Student: How does a binder hold a surface where acidic side chains crowd around exposed oily ones? The target is a PPC domain-containing protein from Halobacteria.

Target sequence: MRTFEGDTGEVVLQLEPGDKALESIEAAIDEHGIDTGYVASGIGSLTQLHIHYVSGYDSFPDFPDEDEEIDEYVKEEAAWEVGSLQGAIADGEPHLHITAFDAEREKMLAGHLEPDSIVHALMEIVIQPIEGVELTRRPEQMDIPMLQER

Starting binder, a 92-residue minibinder: GELERKKELIEEAKEYFRQAKAALKEIKARAPENPFLLKGIMALYYIVRNANYLEKHPGLKLRHYEILAQVAKNVAEESRKELRKVKKEQGQ

This is the structural model for those sequences.
Amino acid sequence: MRTFEGDTGEVVLQLEPGDKALESIEAAIDEHGIDTGYVASGIGSLTQLHIHYVSGYDSFPDFPDEDEEIDEYVKEEAAWEVGSLQGAIADGEPHLHITAFDAEREKMLAGHLEPDSIVHALMEIVIQPIEGVELTRRPEQMDIPMLQER
Amino acid sequence: GELERKKELIEEAKEYFRQAKAALKEIKARAPENPFLLKGIMALYYIVRNANYLEKHPGLKLRHYEILAQVAKNVAEESRKELRKVKKEQGQ
């Protein structure tokens, strides 16, 4: 992986074959001390896509079971074309969604980016720090953890 | 170690889930129009989803597990508090 830093703090990542997309973004965030920011864009290709997405709330609006599987996890090898990659960074932690297309199967998938998504030819990713605010996703009461100022 | 503490926090969260769910079910039986119910049910979905997520990602920082357990504890306490209010209104 190569990184390039702009005068206003932007970080451009050039990922190489075999690099892991999420882990490379996390490494760049840590190396550049980014607490709060966002991934503005990401494009490229993967040999392996690993995501999760909401598959349904089987019990909703009734009470869930303790062991209810609400998310589906997919880890698939293919020639994936990445159409978008974006999300917010809070407490130095990225929450990213990716869309990818497998032309052979004419299959589009979208979801929460998981570890072990593996770069095929390349990826080009832009990370933008945000100054003047520090964001977190910590809950205070019975509310669902949501973005808030620290 | 830390891995054992992570498992303990998930189990603690599940126990609070059970306490919250029991209280919310009793609220629903007594006062089905109580606006607390929707908020409580959504919080139960949060706990289940995040417990499953953390079980699949044991490498995440301990603070995530602490947050889950704290949210679950808060949900259980608020649900039991609301149940006591409902019972008082019904002369229990």
């Amino acid at each position: 992986m190569r990184t390039f830093e702009g005068d206003t703090g932007e970080v451009v990542l050039q990922l190489e074959p075999g690099d892991k997309a999420l882990e490379s973004i996390e490494a760049a965030i840590d190396e550049h001390g980014i607490d709060t920011g966002y991934v503005a864009s990401g494009i490229g290709s993967l040999t392996q896509l690993h995501i999760h997405y909401v598959s349904g709330y089987d019990s909703f609006p009734d009470f869930p079971d303790e062991d209810e599987e609400i998310d589906e996890y997919v880890k698939e090898e293919a020639a994936w074309e990445v159409g978008s990659l974006q999300g917010a960074i809070a407490d130095g932690e990225p929450h990213l969604h990716i869309t990818a297309f497998d032309a052979e199967r004419e299959k589009m998938l979208a979801g929460h980016l998981e570890p072990d998504s593996i770069v095929h030819a390349l990826m080009e990713i832009v990370i933008q720090p945000i100054e003047g605010v520090e964001l977190t996703r910590r809950p205070e009461q019975m509310d669902i953890p949501m973005l808030q100022e620290r | 170690g830390e891995l054992e503490r992570k498992k303990e926090l998930i189990e603690e969260a599940k126990e609070y889930f059970r306490q919250a769910k029991a209280a919310l079910k009793e609220i629903k039986a007594r006062a089905p129009e109580n606006p607390f119910l929707l908020k409580g049910i959504m919080a139960l979905y949060y706990i289940v989803r995040n417990a499953n997520y953390l079980e699949k990602h044991p490498g995440l920082k301990l603070r995530h597990y602490e947050i889950l357990a704290q949210v679950a504890k808060n949900v259980a306490e608020e649900s039991r508090k609301e149940l006591r209010k409902v019972k008082k209104e019904q002369g229990q």

Tutor: It has to cover the oily groups without stranding charges away from water. All structures and binding effects here are model predictions, and experiments might disagree.

Student: The first trial is K21L/Y53R. Binder K21 touches target F63, P64 and D65, while Y53 rests on target H52. Would these swaps likely compromise the hold?

Tutor: Unlikely; the predicted hold tightens, making this the baseline. L21 keeps only F63, while R53 lies against target Y73 and forms a salt bridge with E114. That charge pairing plausibly helps, though neither swap is tested alone.

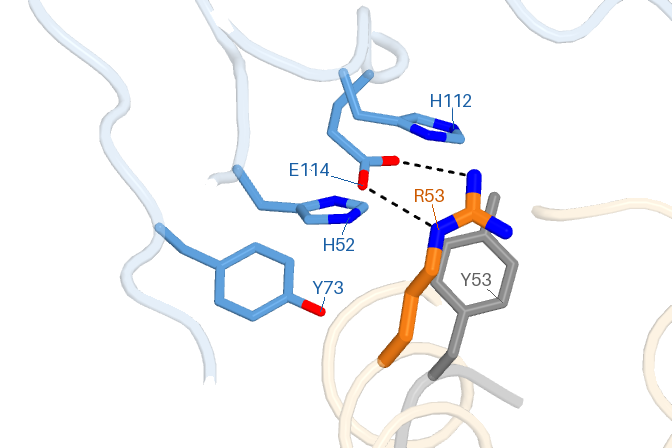
Y53R beside target H52, Y73, H112 and E114, with the old side chain gray, the new one orange and target residues blue. Dashes in these pictures mark polar contacts in a single prediction; some don't hold up in repeat predictions, and the text doesn't count them.

Student: In R18K/K56F, binder R18 starts paired with target E66, and K56 against Y73. How would you classify the effect on predicted affinity?

Tutor: Neutral, so the baseline stays. K18 only grazes E66 and F56 finds no lasting partner, suggesting neither original contact is decisive.

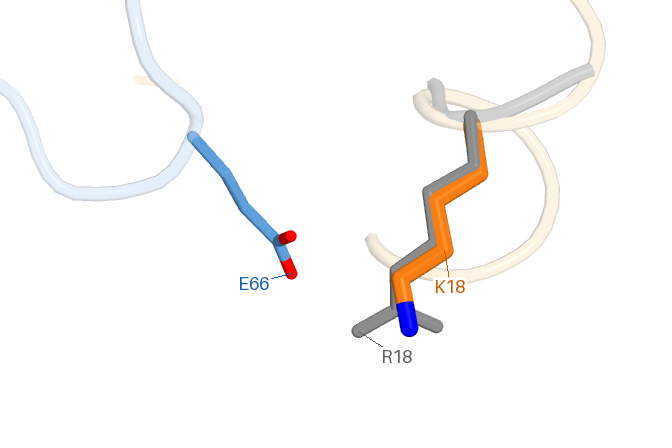
R18K beside target E66.

Student: Binder A43, in the second helix, hardly reaches target M142 and I144. Would you expect A43I to help engagement?

Tutor: Yes, it should help, and it joins the baseline. I43 settles against target M142 and D143, and binder K39 gains a hydrogen bond to the M142 backbone. The larger nonpolar side chain probably fills space that alanine leaves empty.

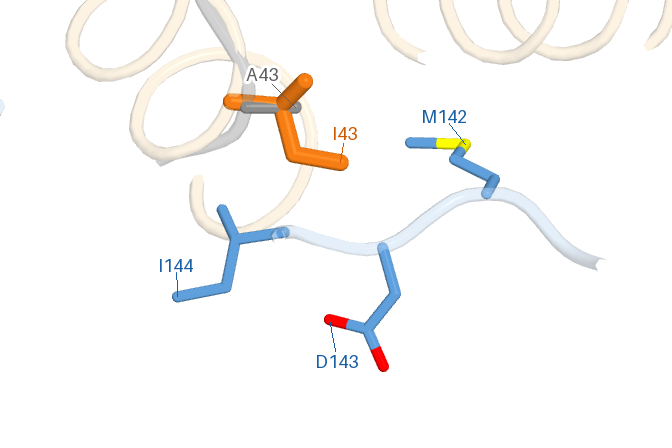
A43I beside target M142, D143 and I144.

Student: Binder I41 nestles against target F60, P61 and F63, while M42 brushes F60. Does I41E/M42F improve complementarity?

Tutor: No, predicted binding worsens sharply, and the pair is dropped. E41 retains only F63, and F42 meets target I144. Putting a carboxylate against oily rings in an acidic loop is probably costly, although the bulkier phenylalanine may contribute.

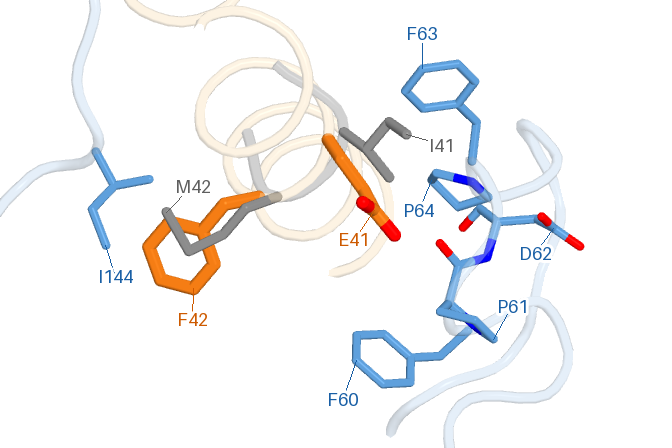
I41E/M42F beside the target's F60–P64 stretch and I144.

Student: In the binder's third helix, N74 hydrogen-bonds to the target's Q141 backbone and E78 touches M142. Is N74E/E78Q an improvement or a liability?

Tutor: Neither, by prediction, and it is not kept. E74 lacks that hydrogen bond but touches Q141 and M142, while Q78 stays on M142. Binder Q70 gains hydrogen bonds to target R138 and the P139 backbone, perhaps compensating.

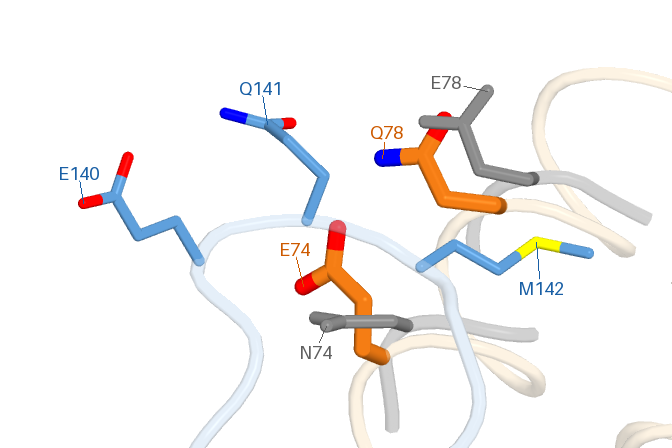
N74E/E78Q beside target E140, Q141 and M142.

Student: Binder K39 and I43 both contact target M142 and D143. Does K39E/I43A make the binder stick better?

Tutor: No, it is predicted to stick less well, so the baseline stands. E39 puts negative charge near D143, and A43 scarcely reaches M142. Undoing the earlier isoleucine gain could explain the decline, with repulsion possibly adding to it.

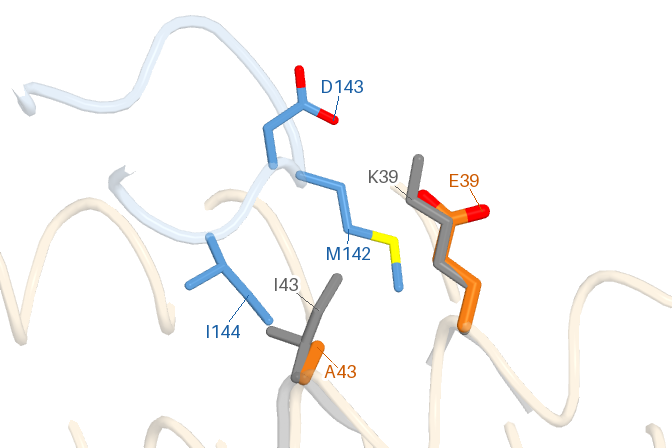
K39E/I43A beside target M142, D143 and I144.

Student: Binder F36 leans on target M142, and H57, in a loop, touches target H50, Y73 and E114. Would F36L/H57L weaken the hold?

Tutor: Probably not; the computed hold strengthens, and both swaps enter the baseline. L36 keeps M142, and L57 keeps only E114. Elsewhere, binder K61 pairs with target E26, and binder I67 meets P139. Those indirect gains may matter, since the leucines' own contacts don't explain the result.

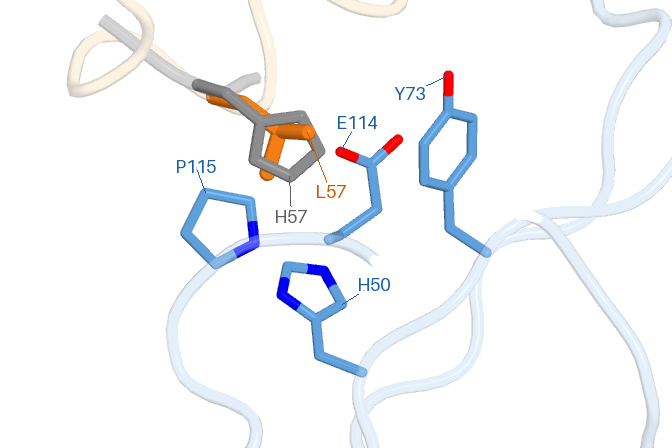
H57L beside target H50, Y73, E114 and P115.

Student: Binder L44 lies against target F63 and P64. Is L44R enhancing, neutral or detrimental?

Tutor: Detrimental in the prediction, so leucine stays. R44 touches the same residues but forms no salt bridge. Even in an acidic loop, a positive charge seems unwelcome where its immediate neighbours are nonpolar.

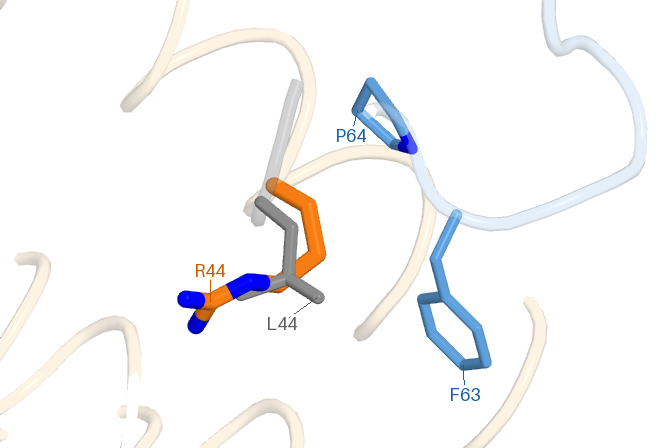
L44R beside target F63 and P64.

Student: Binder H64 hydrogen-bonds to target E93, whereas K85 has no regular partner. Should H64K/K85R aid engagement?

Tutor: No, predicted engagement seems unaffected, and the baseline remains. K64 forms a salt bridge with E93, perhaps trading one polar contact for a comparable one. R85 stays off the target.

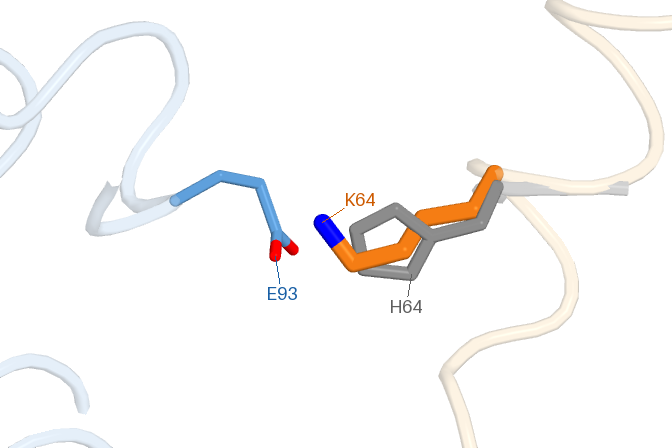
H64K beside target E93.

Student: Binder K56 rests on target Y73, and K61 pairs with target E26 and E93. Does K56P/K61Q give a better fit?

Tutor: No, modelled binding worsens, and both are discarded. P56 leaves Y73, and Q61 touches E26 without either salt bridge. Losing Y73 was tolerated with phenylalanine, so the missing charge or proline's strain on the helix end is a likelier cause.

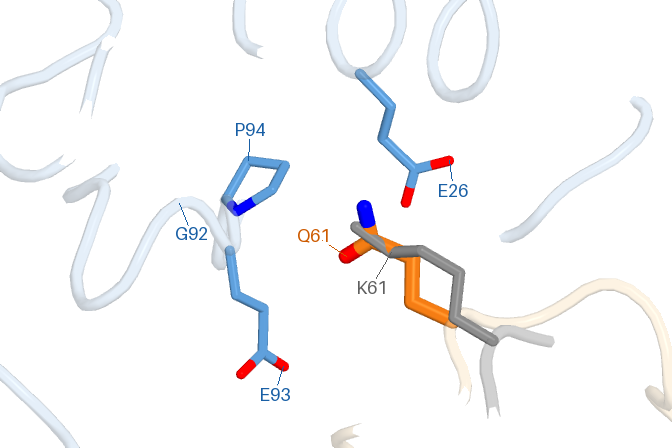
K61Q beside target E26, G92, E93 and P94.

Student: Binder R49 lies along target I70 and forms a salt bridge with D71. Is R49H an asset or a liability?

Tutor: A predicted liability, so arginine stays. H49 hydrogen-bonds to D71 and touches target H52, but loses I70. A shorter, mostly neutral ring apparently cannot replace arginine's reach and charge.

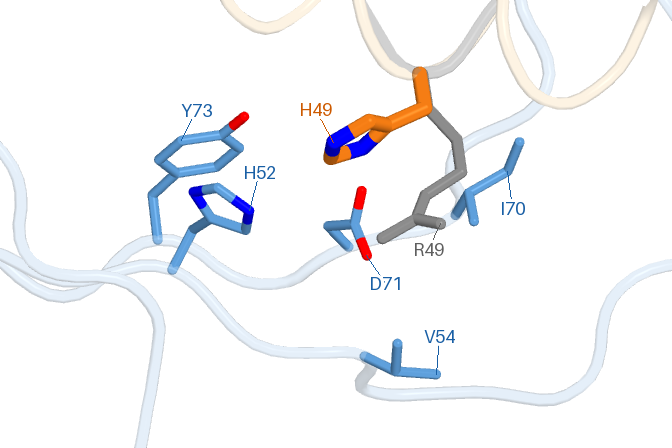
R49H beside target H52, V54, I70, D71 and Y73.

Student: Binder L38 just skims target F60 and P61. Does L38K make it stick better?

Tutor: No, predicted binding stays roughly where it was, and the swap is set aside. K38 makes no lasting contact, so this position probably lies at the rim, where charge can remain in water.

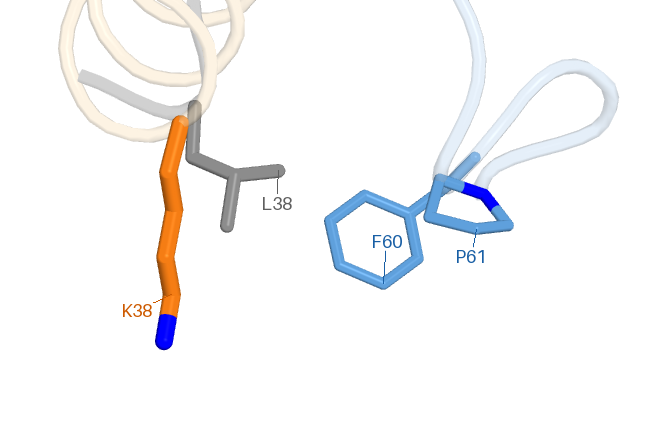
L38K beside target F60 and P61.

Student: Binder K85 has no stable contact with the target. Would K85R alone compromise the hold?

Tutor: Unlikely; the hold probably stays the same, as does the baseline. R85 also finds no partner, presumably being too distant.

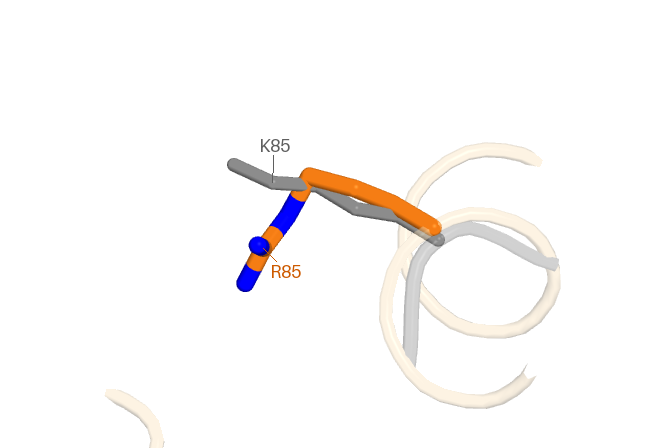
K85R, with no target residue close enough to draw.

Student: Binder L57 touches target E114, and V71 sits on target P139 and P145. How would you classify L57N/V71F?

Tutor: Detrimental to predicted affinity, so it is not adopted. N57 only brushes its target neighbours, and F71 keeps P145 but loses P139. Binder Y46 also slips off target I144. The large ring may disturb the fit, but the asparagine could equally be responsible.

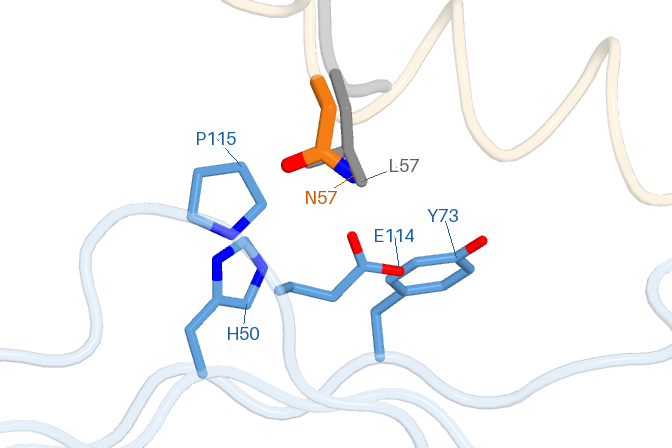
L57N beside target H50, Y73, E114 and P115.

Student: Binder L38 grazes target F60 and P61, and K56 contacts Y73. Would you expect L38K/K56R to help?

Tutor: No, modelled engagement is about the same, and the baseline holds. K38 again lacks a partner, while R56 preserves the Y73 contact, as might be expected of another long, positive side chain.

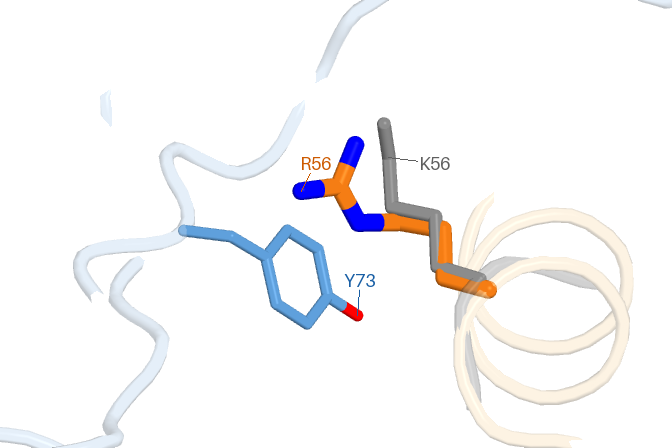
K56R beside target Y73.

Student: Binder H64 has its hydrogen bond to target E93. Does H64K alone improve complementarity?

Tutor: No, computed binding is essentially unchanged, so histidine stays. This time K64 hardly reaches E93, suggesting that the earlier salt bridge is neither dependable nor important.

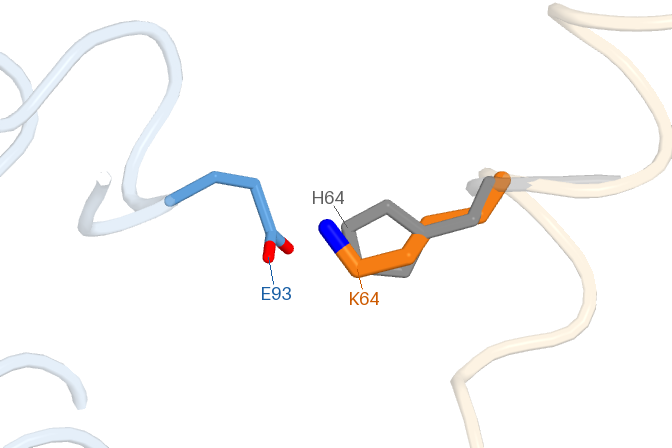
H64K beside target E93.

Student: Binder I41 contacts target F60, P61 and F63. Y45 spreads across that loop to target I70, hydrogen-bonding to the backbone of S59, F60 and D62. Does I41L/Y45H help or hurt?

Tutor: It is predicted to hurt and is left behind. L41 keeps the same partners, while H45 loses F63, I70 and the S59 hydrogen bond. That points toward the smaller ring, though the swaps are not separated.

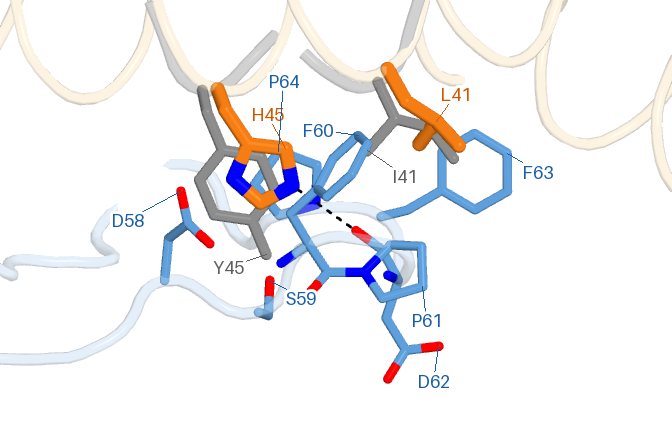
I41L/Y45H beside the target's D58–P64 loop.

Student: Binder L38 lightly touches target F60 and P61, and I43 sits against M142 and D143. Does L38V/I43H make the binder stick better?

Tutor: No, predicted binding is worse, and the baseline is retained. V38 loses contact, while H43 adds target I144 and hydrogen bonds to the D143 and I144 backbone. Those bonds may not repay removing a polar ring from water. Since position 38 tolerates lysine, histidine is the likelier cause, though unproven.

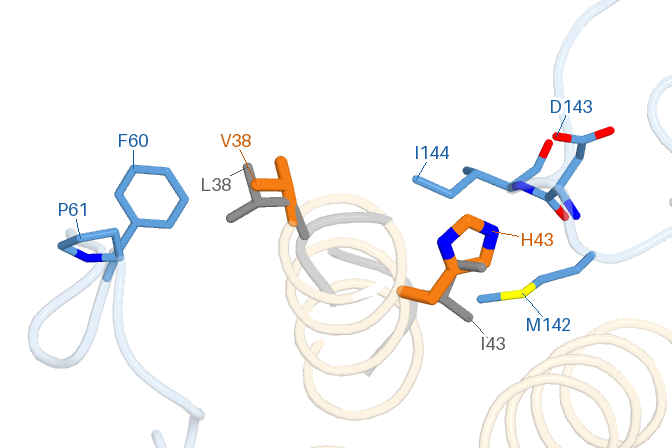
L38V/I43H beside target F60, P61, M142, D143 and I144.

Student: Which design comes out best overall?

Tutor: The one carrying K21L/F36L/A43I/Y53R/H57L. Its interface is confidently modelled, and it is predicted to be far better than the start.

Final sequence: GELERKKELIEEAKEYFRQALAALKEIKARAPENPLLLKGIMILYYIVRNANRLEKLPGLKLRHYEILAQVAKNVAEESRKELRKVKKEQGQ

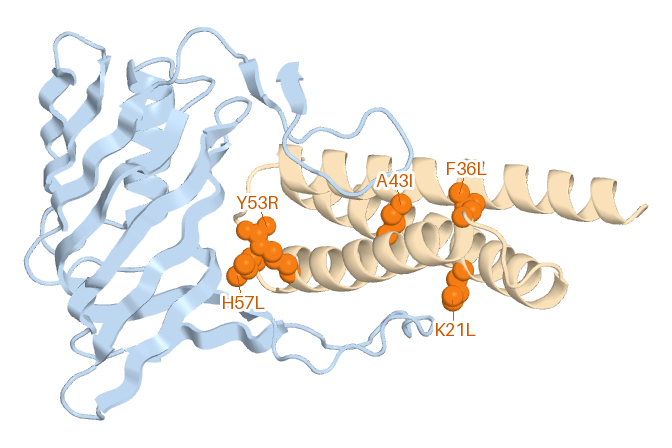
The whole final complex, with the target pale blue, the binder pale orange and side chains that differ from the start as orange spheres.

Student: What does this target want from a binder?

Tutor: The predictions favor a second helix that covers both oily patches. Binder I41 and L44 supply nonpolar side chains to the target's F60–P64 stretch, while Y45 combines a broad ring with backbone hydrogen bonds. At target M142, isoleucine at binder position 43 fares better than alanine, and apparently histidine.

They also favor positive side chains that reach specific acids: binder R49 to target D71 most clearly, and probably R53 to E114, K61 to E26 and E93, and K39 to D143. Binder positions 38, 64 and 85 tolerate the swaps tried. The things to avoid appear to be charge against the oily rings, acid beside acid, and shorter replacements for Y45 or R49.